Reading a binder against a peroxiredoxin, one mutant at a time

Our target was a thioredoxin-dependent peroxiredoxin, one of a family of enzymes that use a reactive cysteine to break down peroxides. The binder was a minibinder, a small protein built from helices. Everything I describe here, shapes and effects alike, was computed by a structural model: plausible, but never checked by experiment.

The target's sequence was: MSLRIGDQAPDFTSTDQDGQPISLADFRGKKVVLYFYPKDDTPGCTAQACSLRDNYTALKAAGYEVLGVSVDDAKSHKKFAGKYDLPFTLVADPDQQIVTSYGVWQEKSMYGRTFMGTVRTTFIIDENGIITEIINKVDTKNHANQILN

The binder we started from was: YEDVEELEAEMLAALRFFQQRDDLRQIFENFQRDMATMAQNEDWEDDEEEFKSYMRKQTGVDSDLMDEFFMLIRQLMRLLLRRRLRRRRRRAR

The two are predicted to dock like this:
């Protein structure tokens, strides 16, 4: 079943890029940009992360915390965040539990074969954990602007 | 590589070697069919890295050979895009 605006965002518990536990419930009282991307250190994912990094001060001033999720492990996330000086949290989902609960783990096709992958999607979650916006047509180079308007 | 024609020739020779493998020959043939459409997808490189991760989990797939194959696919894609730009400039002038 697909998530809709007004739904409570599915909670999760995992690890961040430093190996520390993290859950979505930790961010109650703050607005959250929860964005899902296919894979660390790939061109589109890097452009998206750099857009958020370059506008991080504005995002924080607007009351947002930023959480990026991919199926890469915490070690990969640490390398990615260090390489591009990302100031926000990357959440590891190596067992595909978070991407599945958010409905973004879907079938893709390439070279005549099908495989499962992450559909690039951003959820805006309010201070009470409620989804208020879903961005499913992400402009990677200008992603922060899609959030801040 | 300093010469686009020399790079292209070396890439095609290497891809001929990979075509002798049944598992990679089918992937290469499907790449040839889909090249123009792939070039229009802004995320094709991101999707390809997900595809490579999928292939590494399949029984019997040589990960190093797959990495070499997809590196050469990316080089060929870049070369073909450069050729399209040169042809467009000649027609426009």
């Amino acid at each position: 079943m697909s998530l809709r605006i007004g739904d409570q965002a599915p909670d999760f518990t995992s690890t961040d890029q430093d190996g520390q536990p993290i859950s979505l419930a930790d961010f109650r009282g703050k607005k959250v940009v929860l964005y899902f991307y296919p894979k660390d250190d790939t061109p589109g994912c890097t452009a998206q992360a750099c857009s958020l990094r370059d506008n991080y001060t504005a995002l924080k001033a607007a009351g947002y915390e930023v959480l990026g999720v991919s199926v890469d492990d915490a070690k990969s996330h640490k390398k990615f965040a260090g390489k591009y000086d990302l100031p926000f949290t990357l959440v590891a989902d190596p067992d595909q539990q978070i991407v599945t609960s958010y409905g973004v783990w879907q079938e893709k096709s390439m070279y005549g074969r099908t495989f499962m992958g992450t559909v690039r999607t951003t959820f805006i979650i309010d201070e009470n954990g409620i989804i208020t916006e879903i961005i499913n047509k992400v402009d990677t180079k200008n992603h922060a602007n899609q959030i801040l308007n | 590589y300093e010469d686009v024609e020399e790079l292209e020739a070396e890439m095609l020779a290497a891809l001929r070697f990979f075509q002798q493998r049944d598992d990679l020959r089918q992937i290469f043939e499907n790449f040839q069919r889909d090249m123009a459409t792939m070039a229009q997808n802004e995320d094709w490189e991101d999707d390809e890295e997900e595809f490579k991760s999928y292939m590494r989990k399949q029984t019997g797939v040589d990960s190093d050979l797959m990495d070499e194959f997809f590196m050469l696919i990316r080089q060929l894609m870049r070369l073909l895009l450069r050729r399209r730009l040169r042809r467009r400039r000649r027609r426009a002038r």

The site on the target had three kinds of surface. There was a greasy patch, made mostly of M110, Y111 and F115, with P38 and P43 off to one side. There was positive charge, from K39, K108, R113 and R120. And there was a turn, T42 through C45, whose backbone was open to hydrogen bonds. The binder met all this mainly with helix 3, residues 44 to 55 or so, where acidic side chains sat among aromatic ones. Helix 2 added I27, N30, F31 and M38 around the target's Y111, and F70 on helix 4 touched that same tyrosine. In each mutant, some binder residues were replaced, and the result was compared with the incumbent, the best design so far.

The first mutant was D43K/E45W/D46Q. In the incumbent, binder D43, in the loop before helix 3, formed a salt bridge with target R120. E45 packed against P43. D46 did the most: it bridged to R120, hydrogen-bonded to T42 and to the backbone of G44 and C45, and packed on P38, T42 and G44. The calculation strongly disfavored this mutant, and the incumbent stayed. The model settled on no trustworthy placement, so there were no new contacts to read. A likely reason is charge, since two acids near R120 had gone and one had become a lysine.

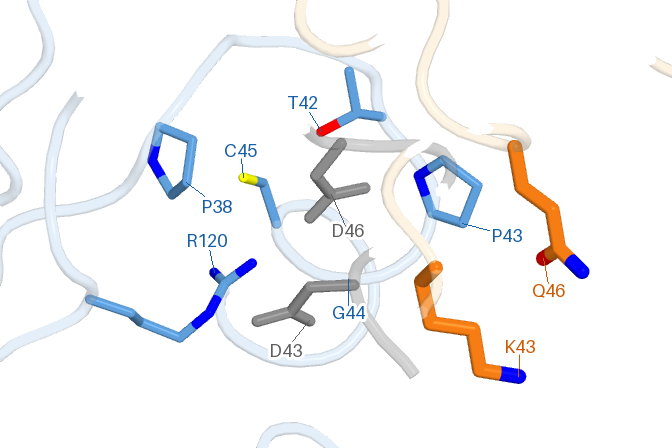
D43K and D46Q on the binder, laid onto the earlier design's pose, with the old side chains in gray, the new ones in orange and target residues P38, T42, P43, G44, C45 and R120 in blue. Dashes in these pictures mark polar contacts in a single prediction; the text goes by what most predictions agree on, which may be fewer bonds.

Next came E48D/E50H/F51L, all on helix 3. Binder E48 packed on M110 and Y111 and hydrogen-bonded to Y111. E50 bridged to K108, hydrogen-bonded to the backbone of T118, and packed on P38, F115 and G117. F51 lay across M110, Y111, R113 and F115. This mutant ranked far worse and was dropped. D48 and L51 kept their partners' contacts, but H50 lost the links to K108 and T118, keeping P38 and F115. Histidine is a poor stand-in for a full negative charge beside a lysine, which may be part of the answer.

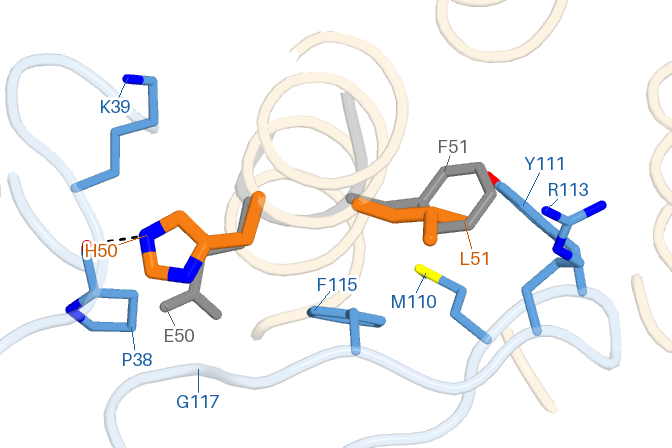
E50H and F51L on the binder, with target residues P38, K39, M110, Y111, R113, F115 and G117.

The third mutant was E48V/Y54H. E48 had the contacts I just gave, and Y54, further along helix 3, packed on target F115. The predicted effect was negative, so neither replacement was kept. H54 still packed on F115, while V48 made only faint contact with M110 and Y111. Valine cannot hydrogen-bond through its side chain, so the lost link to Y111 probably mattered. The salt bridges of D43 and D47 also disappeared, however, so the blame cannot be pinned on one position.

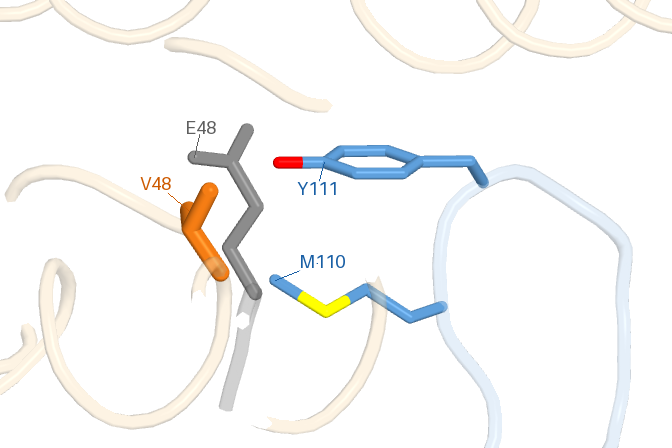
E48V on the binder, with target residues M110 and Y111.

Then we had W44Y/D46E/F70R. W44, at the start of helix 3, only grazed M110. D46 held the turn and R120, as before, and F70 packed on Y111. This mutant was predicted to be strongly deleterious, and the incumbent stood. Again there was no reliable pose. D46E kept the negative charge, so charge at 46 does not explain the loss. My guess would be F70R, which put a charged chain where an aromatic ring had met Y111, but the three were never separated.

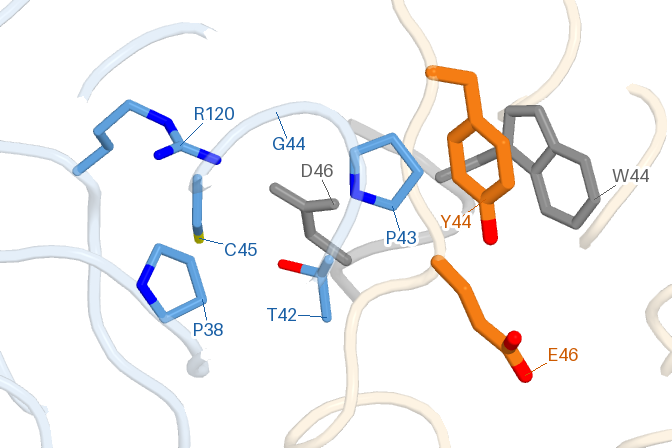
W44Y and D46E on the binder, laid onto the earlier design's pose, with target residues P38, T42, P43, G44, C45 and R120.

I27V/F31M/F51Y worked on the greasy side. I27 and F31, on helix 2, both packed on Y111, and F51 covered its four residues, M110, Y111, R113 and F115. The mutant ranked worse, and we went back to the incumbent. V27 lost steady contact with the target, M31 still packed on Y111, and Y51 let go of R113 while keeping the other three. Tyrosine's added hydroxyl may have suited this greasy spot poorly, though the other two replacements could share the blame.

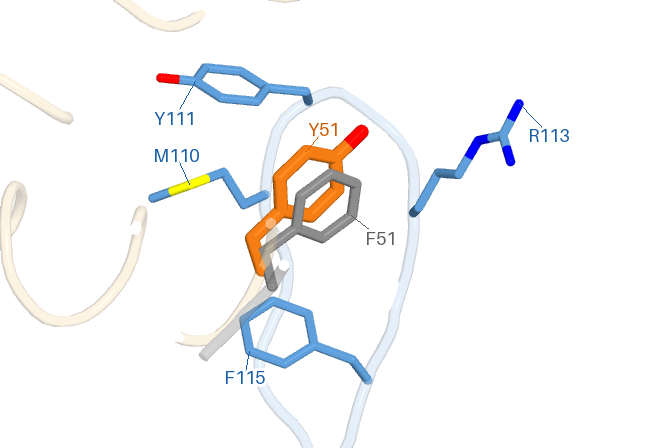
F51Y on the binder, with target residues M110, Y111, R113 and F115.

The next mutant, D46A/E50G, cut back two acids. D46 was the residue on the turn and R120; E50 was the one on K108, T118 and the surfaces nearby. The model predicted much weaker binding, and nothing was carried forward. No dependable pose came out. Alanine and glycine offer neither charge nor a side-chain hydrogen bond, so a large loss is easy to believe, though we cannot divide it between the two sites.

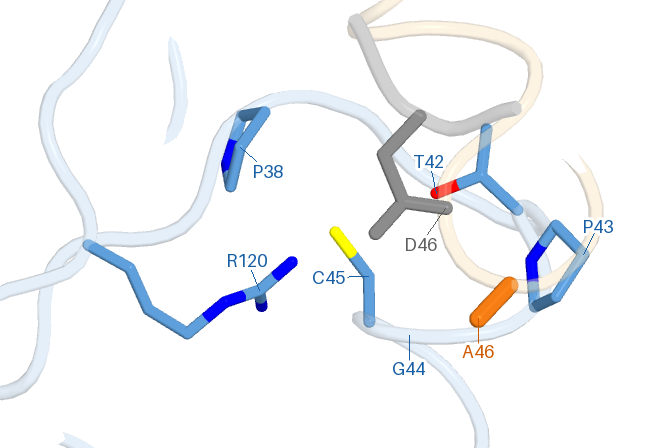
D46A on the binder, laid onto the earlier design's pose, with target residues P38, T42, P43, G44, C45 and R120.

D46L/Y54D came next. It replaced the acid at the turn with a greasy residue, and the tyrosine resting on F115 with an acid. The calculation came out heavily against it, and the incumbent was unchanged. The pose was once more too uncertain to read. Leucine has the bulk to pack but cannot pair with R120 or hydrogen-bond to the turn, which probably hurt. Y54D may have hurt as well.

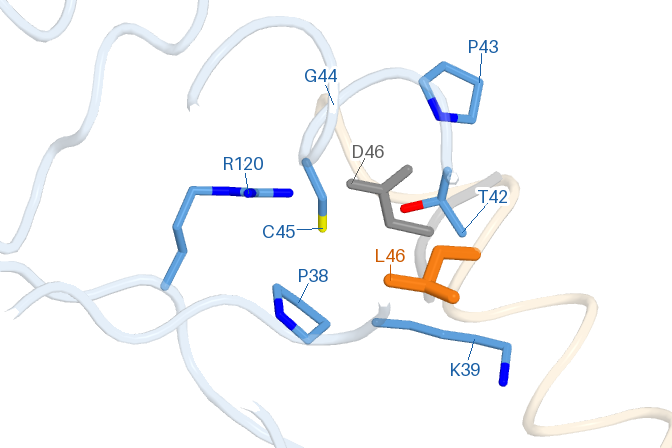
D46L on the binder, with target residues P38, K39, T42, P43, G44, C45 and R120.

With E49Y/E50D we moved to neighbors. E49 packed on K39 and T42, and E50 had its bridge to K108 and its hold on T118. This mutant, too, ranked far worse, and was set aside. Here there was a pose to look at. Y49 kept T42 but lost K39. D50 kept the bridge to K108 and the packing on F115, but lost T118, P38 and G117. Aspartate is shorter than glutamate, so it may simply have reached less of the surface, even with the right charge.

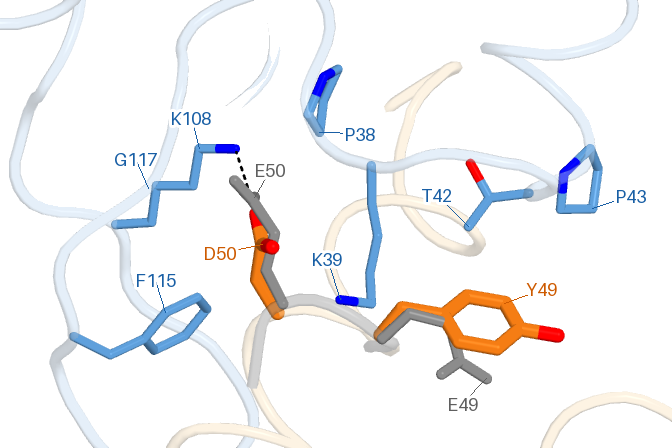
E49Y and E50D on the binder, with target residues P38, K39, T42, P43, K108, F115 and G117.

E45D/F51I/F70M followed. E45 packed on P43, F51 on the greasy patch and R113, and F70 on Y111. The predicted effect was strongly negative, and the incumbent held its place. With no confident placement, the contacts offered no explanation, and three replacements at once left us unable to say which mattered.

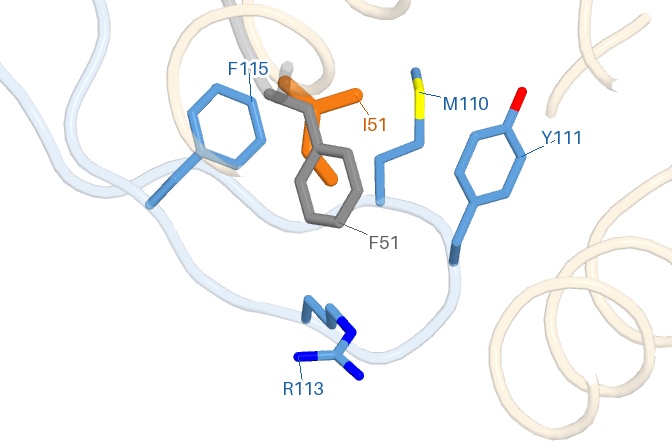
F51I on the binder, with target residues M110, Y111, R113 and F115.

Then E49Q/F70M. E49 packed on K39 and T42, and F70 on Y111. This one was disfavored, by a plain rather than a large margin, and was not kept. Yet Q49 and M70 each touched the same target residues as before. The one recorded loss was the packing of neighboring E48 on Y111. Methionine lacks the aromatic ring that phenylalanine offered Y111, which might count, but the contacts alone did not really explain the drop.

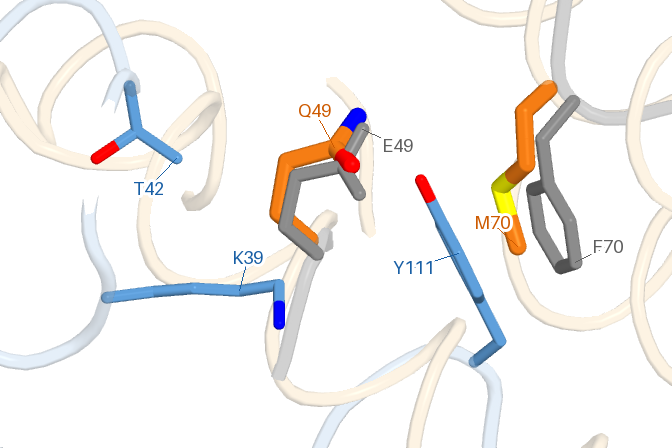
E49Q and F70M on the binder, with target residues K39, T42 and Y111.

The next mutant was I27V/F51L. I27 packed on Y111; F51 packed on M110, Y111, R113 and F115. Both replacements had appeared before, in other company. This time the calculation favored the mutant, and it became the new incumbent, carrying V27 and L51. V27 now touched R113 as well as Y111, and L51 kept all four of its partner residues. M38 and D47 gained M110, and I73 gained Y111, while F70 lost it. Smaller greasy side chains perhaps let the helices settle more closely, but the two were not tested apart.

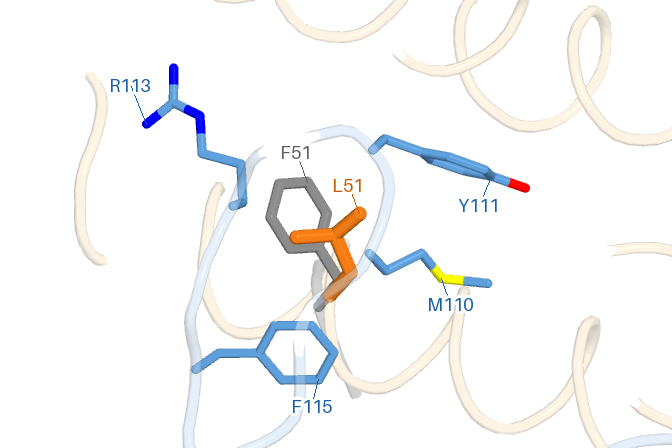
F51L on the binder, with target residues M110, Y111, R113 and F115.

On that new incumbent we tried E48K/L51A. E48 packed on M110 and Y111 and hydrogen-bonded to Y111, and L51 covered the greasy patch. The mutant was predicted to diminish binding greatly, so V27 and L51 stayed as they were. K48 barely met M110, and A51 kept only F115. N30 on helix 2 also lost Y111. Alanine is probably too small to cover this patch, and E48K may have added to the damage.

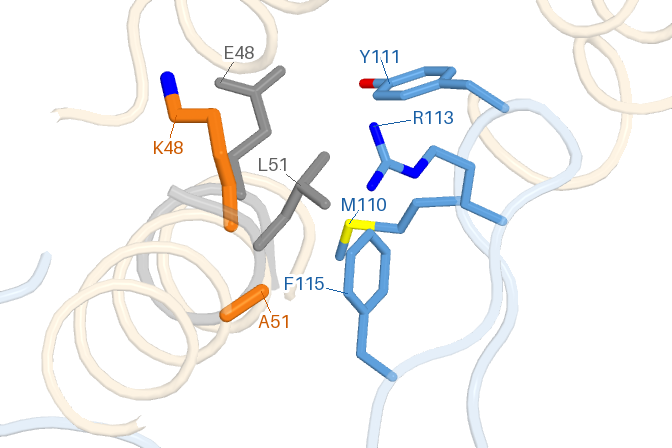
E48K and L51A on the binder, with target residues M110, Y111, R113 and F115.

Q26D/F31I/D46K was next. Q26, on helix 2, lightly touched Y111 and R113, F31 packed on Y111, and D46 held the turn and R120. It ranked far worse, and the incumbent remained. There was no pose to trust. The simplest inference is repulsion, with a lysine at 46 brought toward R120, though the helix 2 replacements cannot be cleared.

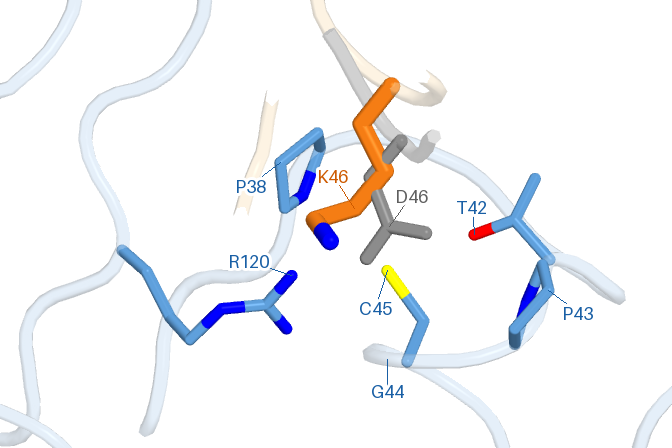
D46K on the binder, with target residues P38, T42, P43, G44, C45 and R120.

N30I/D46E/E50M came after it. N30 hydrogen-bonded to the backbone of Y111 and packed on Y111 and G112, while D46 and E50 had their usual polar partners. The calculation disfavored it by a wide margin, and none of it was kept. The whole binder shifted: I30 and E46 had no steady contact, and M50 packed on P43 instead. Isoleucine and methionine cannot replace the polar links of asparagine and glutamate, which fits a binder that lost its footing.

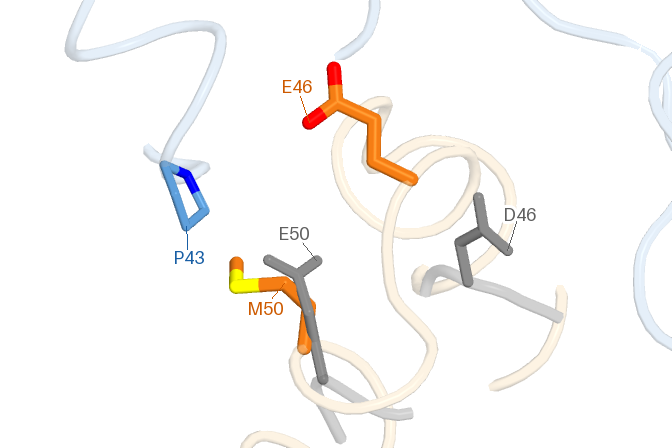
D46E and E50M on the binder, with the old binder laid onto the new pose and target residue P43.

D46E returned in M38Q/D46E/E49Q. M38, at the end of helix 2, packed on M110 and Y111, D46 held the turn and R120, and E49 now packed on T42 alone. This mutant was predicted to be beneficial and became the incumbent, adding Q38, E46 and Q49. Q38 kept both contacts, and Q49 touched K39 as well as T42. E46 kept the R120 bridge and the hydrogen bonds to T42, G44 and C45, trading packing on G44 for C45. Glutamate carries the same charge as aspartate, which probably explains why those links survived; the gain itself belongs to the trio.

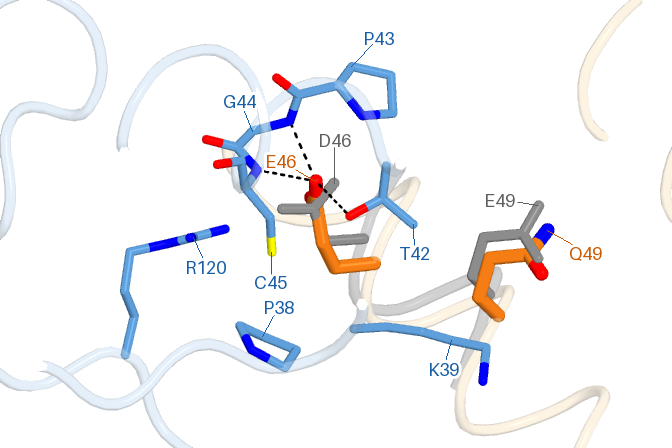
D46E and E49Q on the binder, with target residues P38, K39, T42, P43, G44, C45 and R120.

Then came F17R/E45D/M77H. F17, on helix 1, had no steady contact with the target, E45 packed on P43, and M77, on helix 4, grazed Y111. It ranked worse, and the incumbent stayed. R17 still touched nothing steadily, D45 kept P43, and H77 even gained a hydrogen bond to Y111. V27 lost R113, but that is thin evidence, and the contacts do not account for the result.

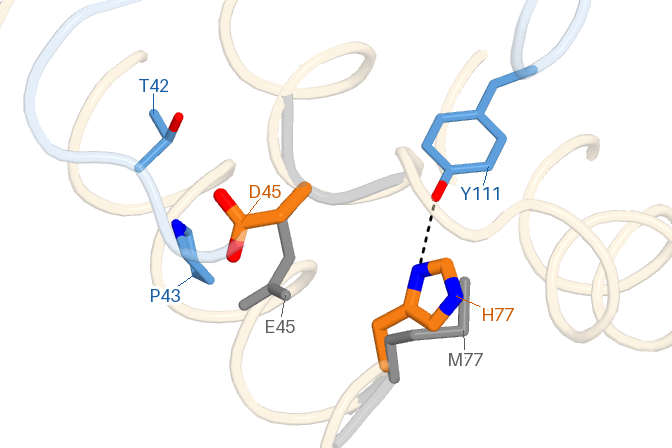
E45D and M77H on the binder, with target residues T42, P43 and Y111.

So the best design was the start plus I27V, M38Q, D46E, E49Q and F51L, and it was predicted to bind far better than the start.

Its sequence was: YEDVEELEAEMLAALRFFQQRDDLRQVFENFQRDMATQAQNEDWEEDEQELKSYMRKQTGVDSDLMDEFFMLIRQLMRLLLRRRLRRRRRRAR

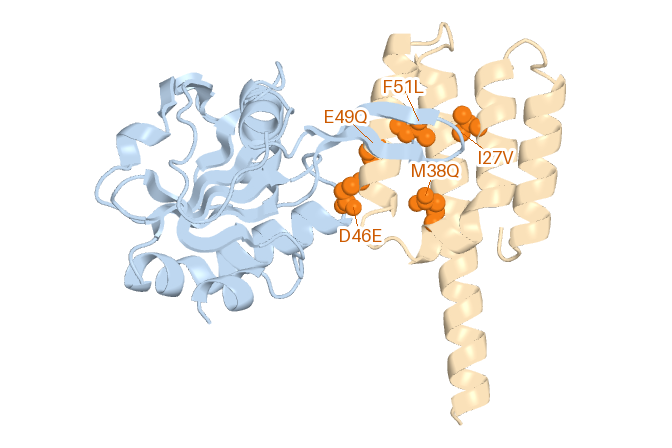
The whole final complex, with the target in pale blue, the binder in pale orange and the side chains that differ from the start as orange spheres.

What did this target want, as far as the predictions go? First, an acid at binder position 46, facing R120 and the turn from T42 to C45. Neutral, greasy and positive replacements there all sat in losing mutants. Glutamate sat in two losers and one winner, so the acid seemed necessary but not sufficient. Second, a glutamate at 50, for K108 and T118. Every change there lost, even to aspartate, though always alongside other changes. Glutamate at 48 looked similar, with Y111 as its partner.

Third, the patch of M110, Y111 and F115 favored a greasy side chain at 51. Leucine did well beside V27, while alanine, tyrosine and isoleucine all appeared in losing mutants. On helix 2, valine at 27 was accepted alongside L51, N30 and F31 were best left alone, and glutamine at 38 was tolerated in the winning trio. Position 49, near K39 and T42, took glutamine in that same trio, but not beside F70M. Changes at 45, 54 and 70 never appeared in a winner, which argues for caution rather than a firm rule.

The predictions favor keeping the acids opposite the target's positive charges, and keeping compact greasy residues over its greasy patch. They warn against putting positive charge near R120, or trimming the side chain at 51 down to alanine. And a new contact, like the one H77 made, was no guarantee of a better design.